# Fitting a nanobody to a head-to-tail stopper

A tryptophan on a short helix stands out at this site on the head-to-tail stopper from Actinomycetaceae, among threonine-rich strands, methionines and a proline-bearing loop.

Target: MLKRITTTLMIYRAPQGVDDDGYPLLERPWTQWETVAWPVWTVSPRWEEREHAGGRQTVASGLRISAPIDGPRPEPDDVVMVPGLESGGPYRVSGEVLVWDRNPFLAVTRLRGIVVNLERSRR

Starting nanobody (VHH): QVQLQESGGGLVQAGGSLRLSCAASGSILKNNFRTWYRQAPGKQREWVATMVNGVIKNYASSVEGRFTLSRDNAKNTVYLQMNSLKPEDTAVYYCNLMQGEDNYWGQGTQVTVSS

In silico complex, binder last:
Amino acid sequence: MLKRITTTLMIYRAPQGVDDDGYPLLERPWTQWETVAWPVWTVSPRWEEREHAGGRQTVASGLRISAPIDGPRPEPDDVVMVPGLESGGPYRVSGEVLVWDRNPFLAVTRLRGIVVNLERSRR
Amino acid sequence: QVQLQESGGGLVQAGGSLRLSCAASGSILKNNFRTWYRQAPGKQREWVATMVNGVIKNYASSVEGRFTLSRDNAKNTVYLQMNSLKPEDTAVYYCNLMQGEDNYWGQGTQVTVSS
């Protein structure tokens, strides 16, 4: 299984601290935040199944990103933009970053990555 | 507001080259994506290449090594140099700009590669 960079997302890094007047910097529009380019392996829809009477229903809930473990990653409060999609953002991290740093079926694998779930940001 | 105009398409024999241009009218923000997609008749639109913030370049595996992104900042234009063209590259090529919450598309330029 080969992993390669397929696209680069943009992380708008939520600023820490306050301005000279004491207002939190993260209250500024996220479109003005500093950015970090985020090379990733895959961008895919994140689907959920929900049970209801007589069956299951699959619904889209956001995006699932797989990426190299040693690269950048979004932090809570960051905004992520995904290029070229009609629904290219804004997204925020949903849940914790999942880390995959070994394959239990291979004794010497060095294939290490992360999975980040993203959901559409309302604000 | 930004408008995008593609140009440079046409008919070329297999093995040939073309350079596509995507000129933008209006302001390009520092943080942006400039992307090429293509769509052949009856197929889904396919990502080709993206330039991130005018610096980082990513290519689909089907075109890597044959296609090259470049830019001319004075003209707000991104280029797609397409070498070693194959009949499978035949499609309408679209450029896209995404900046902030805005997402802009051009109208497309036809590329036809004959054997």

All structures and outcomes here are computed predictions, untested by experiment. Numbering runs sequentially along each chain rather than following an antibody scheme. Every swap is in the binder, and each variant is compared with the working design, which it replaces only if it ranks better.

## K30S/F33N/N53I

In CDR1, Phe33 rests against the target's Leu9, Met10, Met81 and Pro83, while Lys30 grazes target Glu34. Asn53 of CDR2 brushes target Met10 and Thr35. The variant ranks far worse. It has no reliable pose, so the contacts cannot reveal which swap is responsible.

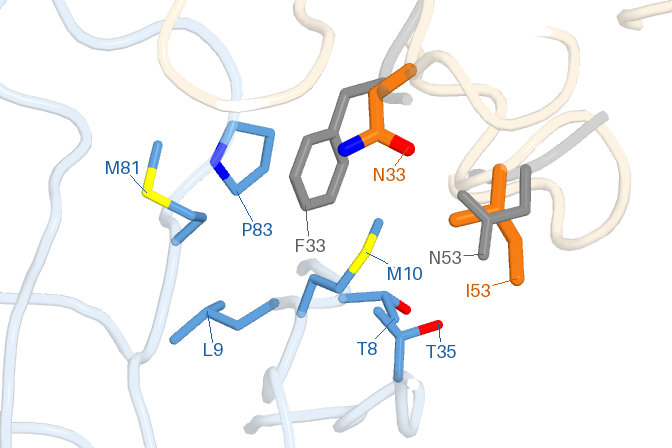
F33N/N53I overlaid on the earlier pose near target Met10, Thr35 and Pro83, with old side chains gray, new ones orange and target residues blue. The close-ups each come from a single predicted structure, whose polar contacts are dashed; the text counts only contacts that most of the models share.

## N32P/M98Q

Met98 of CDR3 lies against target Met81, Val82 and Pro83, and Asn32 of CDR1 just reaches target Met10. Predicted binding is far weaker, with no dependable placement. A polar amide may suit this greasy patch poorly, and proline may distort CDR1.

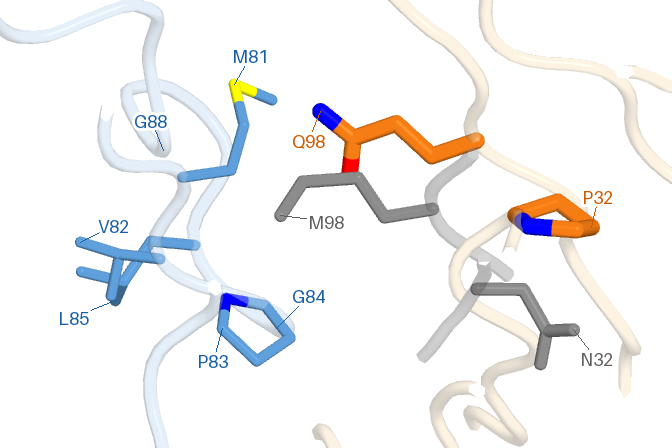
N32P/M98Q with target Met81, Val82 and Pro83.

## N31E/T50D/N96D

Asn31 of CDR1 contacts target Met10 and hydrogen-bonds to target Thr35. Thr50 (CDR2) and Asn96 (CDR3) skim target Pro83 and Gly84, respectively. This combination ranks far worse and cannot be placed with confidence. Burying new carboxylates against a largely uncharged surface is a plausible cost.

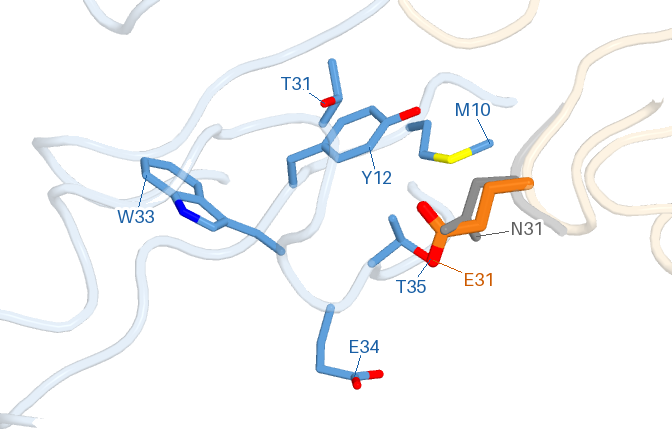
N31E overlaid on the earlier pose near target Met10 and Thr35.

## I56N/N58T

In CDR2, Ile56 lightly touches target Thr8 and Ala37. Nearby Asn58 leans on target Thr7 and hydrogen-bonds to the backbone and side chain of target Thr8. The variant ranks better and becomes the working design.

Thr58 keeps a bond to target Thr8, and Asn56 grazes target Ala37. The binder's Asn31 trades its bond with target Thr35 for one to the backbone of target Thr31, while binder Glu101 gains target Pro90. The benefit may come from a small resettling of the whole interface.

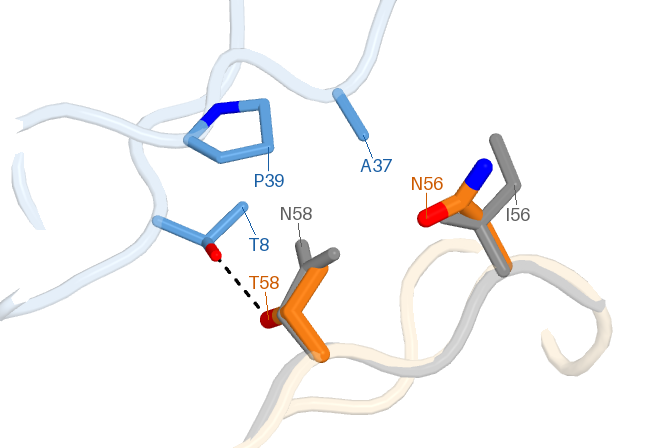
I56N/N58T near target Thr8, Ala37 and Pro39, with the old binder overlaid on the new pose.

## K30N/E101G

Lys30 now has no lasting contact, whereas Glu101 of CDR3 lies along target Trp30 and Pro90. The pair ranks far worse. Gly101 only brushes target Trp30 and Met81, and binder Asn31 loses target Tyr12 and Thr31. Removing the glutamate is the likelier cause, though it is not isolated.

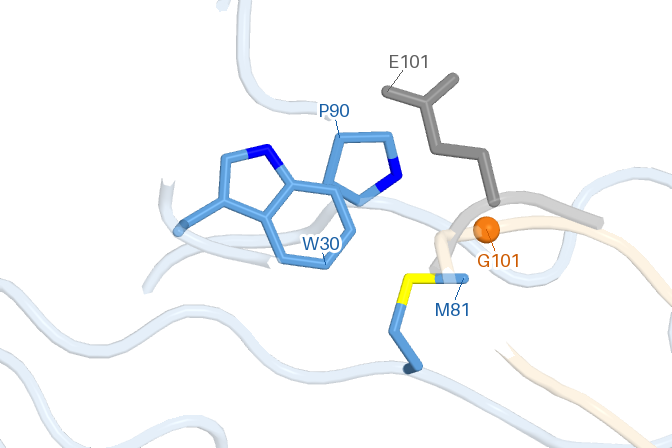
E101G with target Trp30, Met81 and Pro90.

## N56S/N103K

Asn56 grazes target Ala37, and Asn103 of CDR3 hydrogen-bonds to the backbone of target Leu85. The ranking is essentially unchanged, so the working design stays. Lys103 bonds to the backbones of target Leu85 and Glu86, but CDR1 loses packing against target Leu9 and Tyr12, perhaps cancelling the gain.

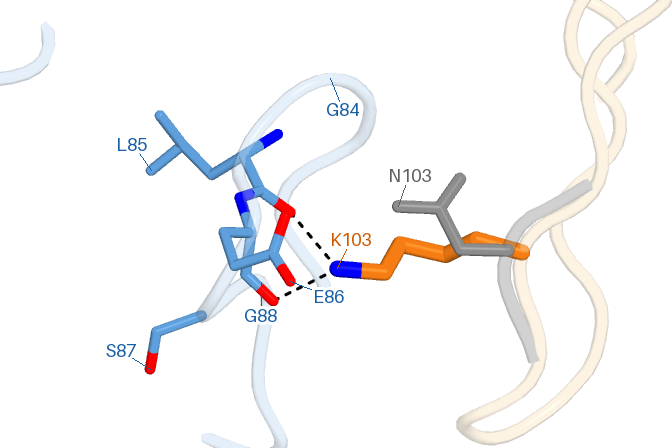
N103K with target Gly84, Leu85 and Glu86.

## T35L/E101L

The binder's own Thr35, in CDR1, just reaches target Pro83, while Glu101 rests on target Trp30 and Pro90. This variant is predicted to bind more weakly. Yet Leu35 presses against target Pro83, and Leu101 adds target Met81 to the glutamate's partners. The contacts do not explain the decline.

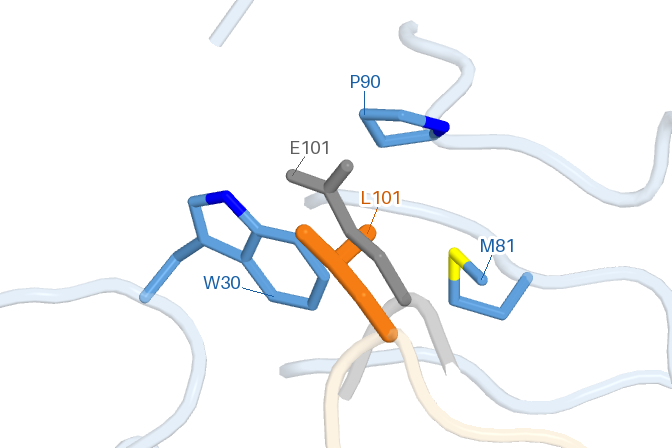
E101L with target Trp30, Met81 and Pro90.

## T50V/G100P/N103K

Thr50 now sits against target Thr8, Gly100 of CDR3 skims target Tyr12, Trp30, Thr31 and Met81, and Asn103 bonds to target Leu85. The result ranks far worse, without a trustworthy pose. Since Lys103 was tolerated earlier, suspicion falls on a proline-constrained CDR3 or the hydroxyl lost at position 50.

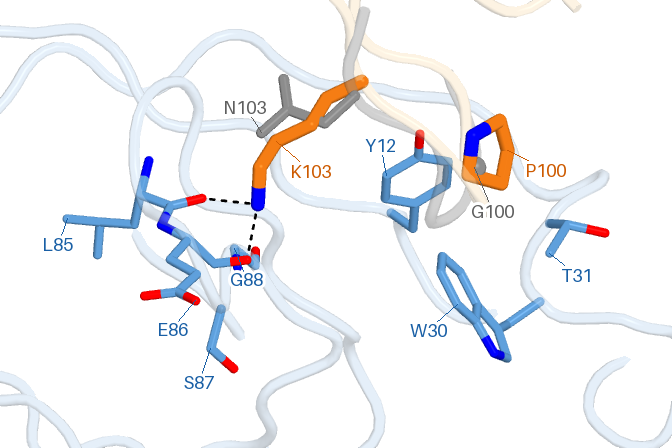
G100P/N103K with target Tyr12, Trp30 and Leu85.

## F33G/N53G/V55P

Phe33 covers target Leu9, Met10 and Pro83. In CDR2, Asn53 hydrogen-bonds to target Thr35, and Val55 has no stable partner. Predicted binding is far tighter, and all three swaps enter the working design.

Gly33 only grazes target Met10. The backbones of binder Gly53 and Asn31 now bond to target Thr35, and binder Val52 settles onto target Thr35 and Val36. Shedding bulk may let the loops approach this strand, with proline perhaps steadying the turn, but no single swap can take the credit.

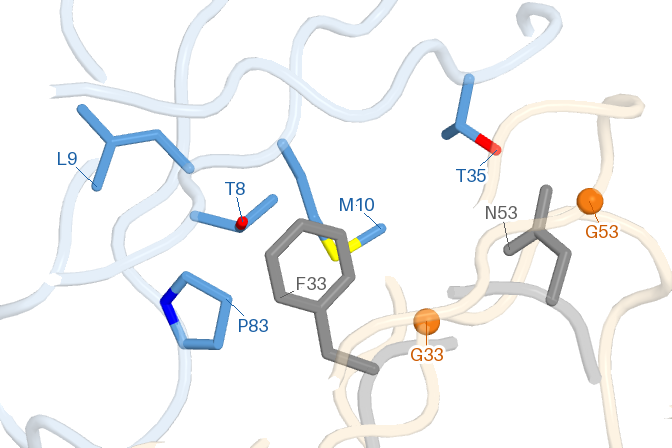
F33G/N53G with target Met10, Thr35 and Pro83.

## N32G/G33V/T35I

Asn32 and Gly33 make glancing contact with target Met10, as binder Thr35 does with target Pro83. Together these swaps rank far worse. Val33 and Ile35 pack against their respective partners, but Gly32 loses touch and binder Gly53 gives up its bond to target Thr35. CDR3 also loses some packing. The added bulk may prop the binder away from the strand.

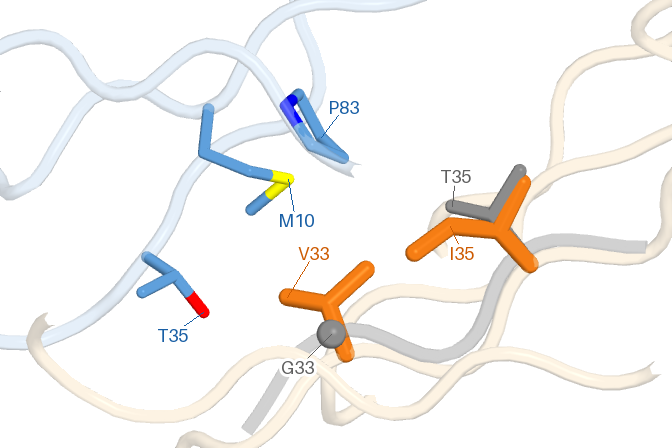
G33V/T35I with target Met10, Thr35 and Pro83.

## M98L/E101Q

Met98 spans target Met10, Met81, Val82 and Pro83, and Glu101 meets target Trp30, Met81 and Pro90. The variant is predicted to bind far more weakly. Leu98 retains only target Met10 and Pro83, and Gln101 only target Met81. Branched leucine probably lacks methionine's flexible reach, and the glutamate's charge may matter too.

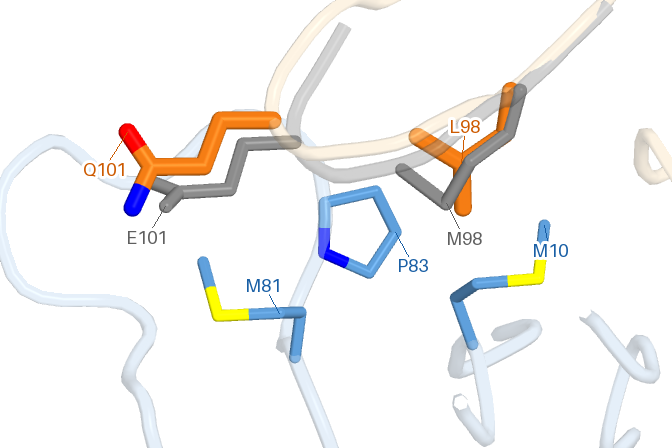
M98L/E101Q near target Met10, Met81 and Pro83, with the old binder overlaid on the new pose.

## T35D/G100N

Binder Thr35 brushes target Pro83, and the Gly100 backbone now hydrogen-bonds to target Tyr12. This pair ranks far worse, and its pose is uncertain. A charge beside the target's nonpolar proline could be costly, as could a side chain where CDR3 has glycine.

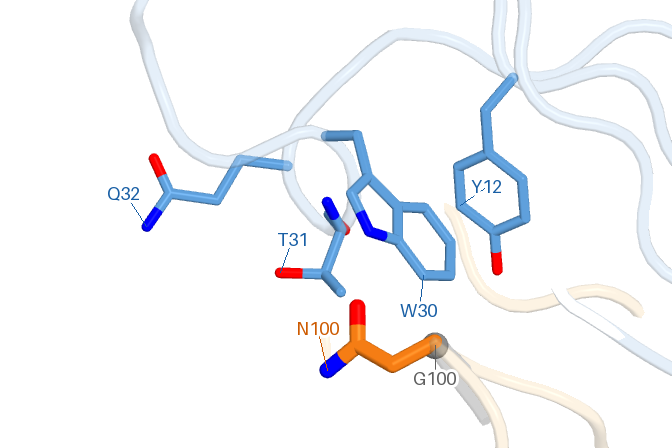
G100N overlaid on the earlier pose near target Tyr12, Trp30 and Thr31.

## N31H/G53W

Asn31 hydrogen-bonds to the backbones of target Thr31 and Trp33, and both it and Gly53 use their own backbones to bond to target Thr35. Modelled binding is far weaker, with no convincing pose. The rings probably crowd this close approach.

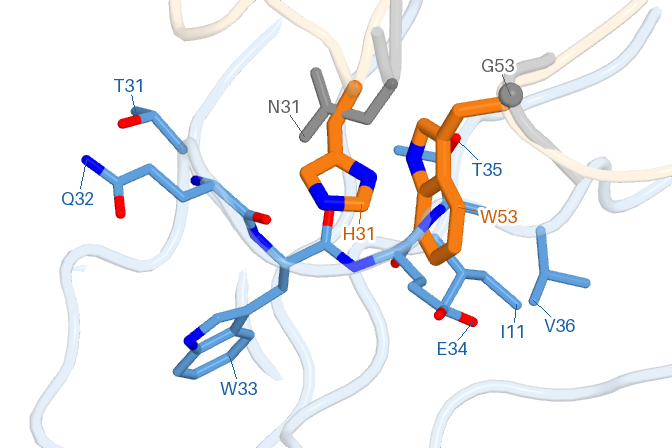
N31H/G53W overlaid on the earlier pose near target Thr31, Trp33 and Thr35.

## G33F/N56P/M98R

Gly33 skims target Met10, Asn56 skims target Val36 and Ala37, and Met98 covers the patch around target Met81. The variant ranks far worse.

Phe33 rests on target Met10 and Pro83, and Pro56 grazes target Ala37. Arg98 bonds to the backbones of target Val82 and Leu85 but packs only against Met81. Binder Asn31 and Val52 both lose contacts with target Thr35. The restored ring may lift them away, and arginine may cover the patch poorly.

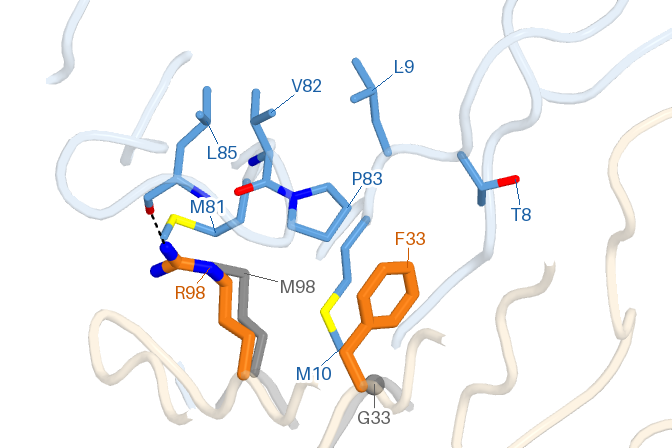
G33F/M98R with target Met10, Met81, Val82 and Pro83.

## N31F/G53M

Asn31 and Gly53 both hold target Thr35, with the asparagine also bonding to the target backbone just before it. These swaps rank far worse and leave no credible placement. Phenylalanine cannot supply the amide's hydrogen bonds, and either larger side chain may lack room.

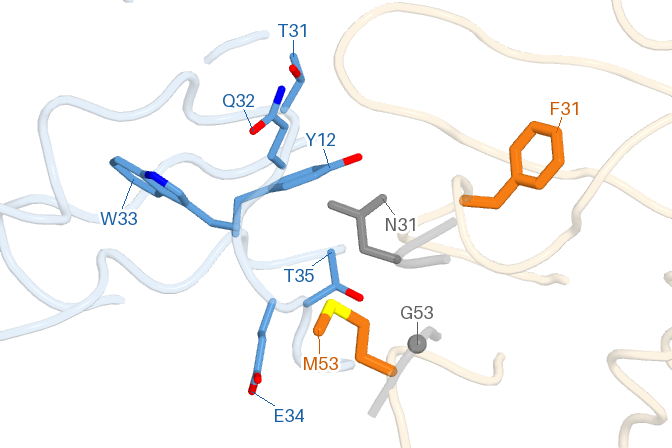
N31F/G53M overlaid on the earlier pose near target Thr31, Trp33 and Thr35.

## N56P/K57L

Asn56 lightly touches target Val36 and Ala37, while its CDR2 neighbor Lys57 has no persistent contact. The variant is predicted to bind more tightly and becomes the working design.

Pro56 sits against target Ala37, and Leu57 still finds no steady partner. Binder Gly54 and Pro55 gain backbone-to-backbone hydrogen bonds with target Thr35 and Ala37, respectively. Proline may shape CDR2 for pairing with the strand, although the two swaps are not separated. If so, the earlier loss with Pro56 probably reflects its companion swaps.

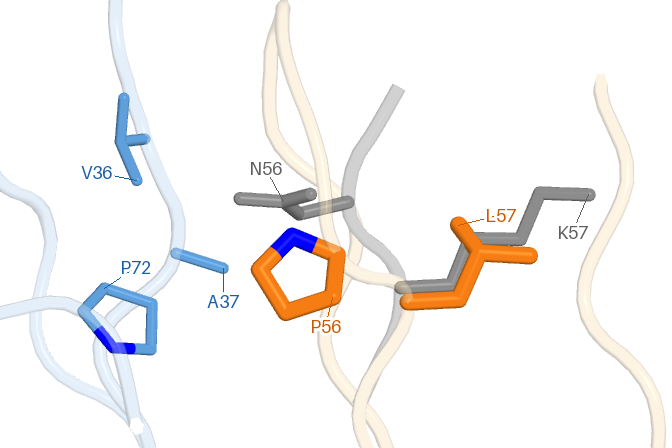
N56P/K57L with target Val36, Ala37 and Pro72.

## What this target wants

The best design carries F33G/N53G/V55P/I56P/K57L/N58T and ranks far better than the start, with a confidently predicted interface.

Final nanobody: QVQLQESGGGLVQAGGSLRLSCAASGSILKNNGRTWYRQAPGKQREWVATMVGGPPLTYASSVEGRFTLSRDNAKNTVYLQMNSLKPEDTAVYYCNLMQGEDNYWGQGTQVTVSS

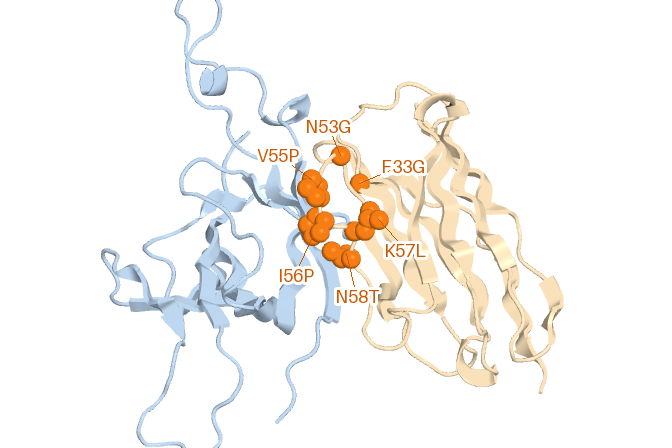
The final complex, with the target pale blue, the binder pale orange and side chains that differ from the start as orange spheres.

The predictions favor a CDR2 lying close along target Thr35 to Ala37, with glycines at binder positions 53 and 54, prolines at 55 and 56, and Val52 for nonpolar packing. In CDR1, they favor the small hydrogen-bonding amide of Asn31 and glycine at 33. The binder's Trp47, Thr50 and Thr58 pack around target Thr8, with Thr58 adding a hydrogen bond.

In CDR3, they favor flexible, nonpolar Met98 across target Met10 and Met81 to Pro83, Gly100 beside target Tyr12, and Glu101 against target Trp30. Position 103 suits a hydrogen-bond donor to the target loop's backbone, either asparagine or lysine.

Because the swaps come in groups, the cautions are tentative. The predictions disfavor added bulk at binder positions 31, 33, 35 and 53, new carboxylates facing uncharged surface, and replacement of Met98, Gly100 or Glu101.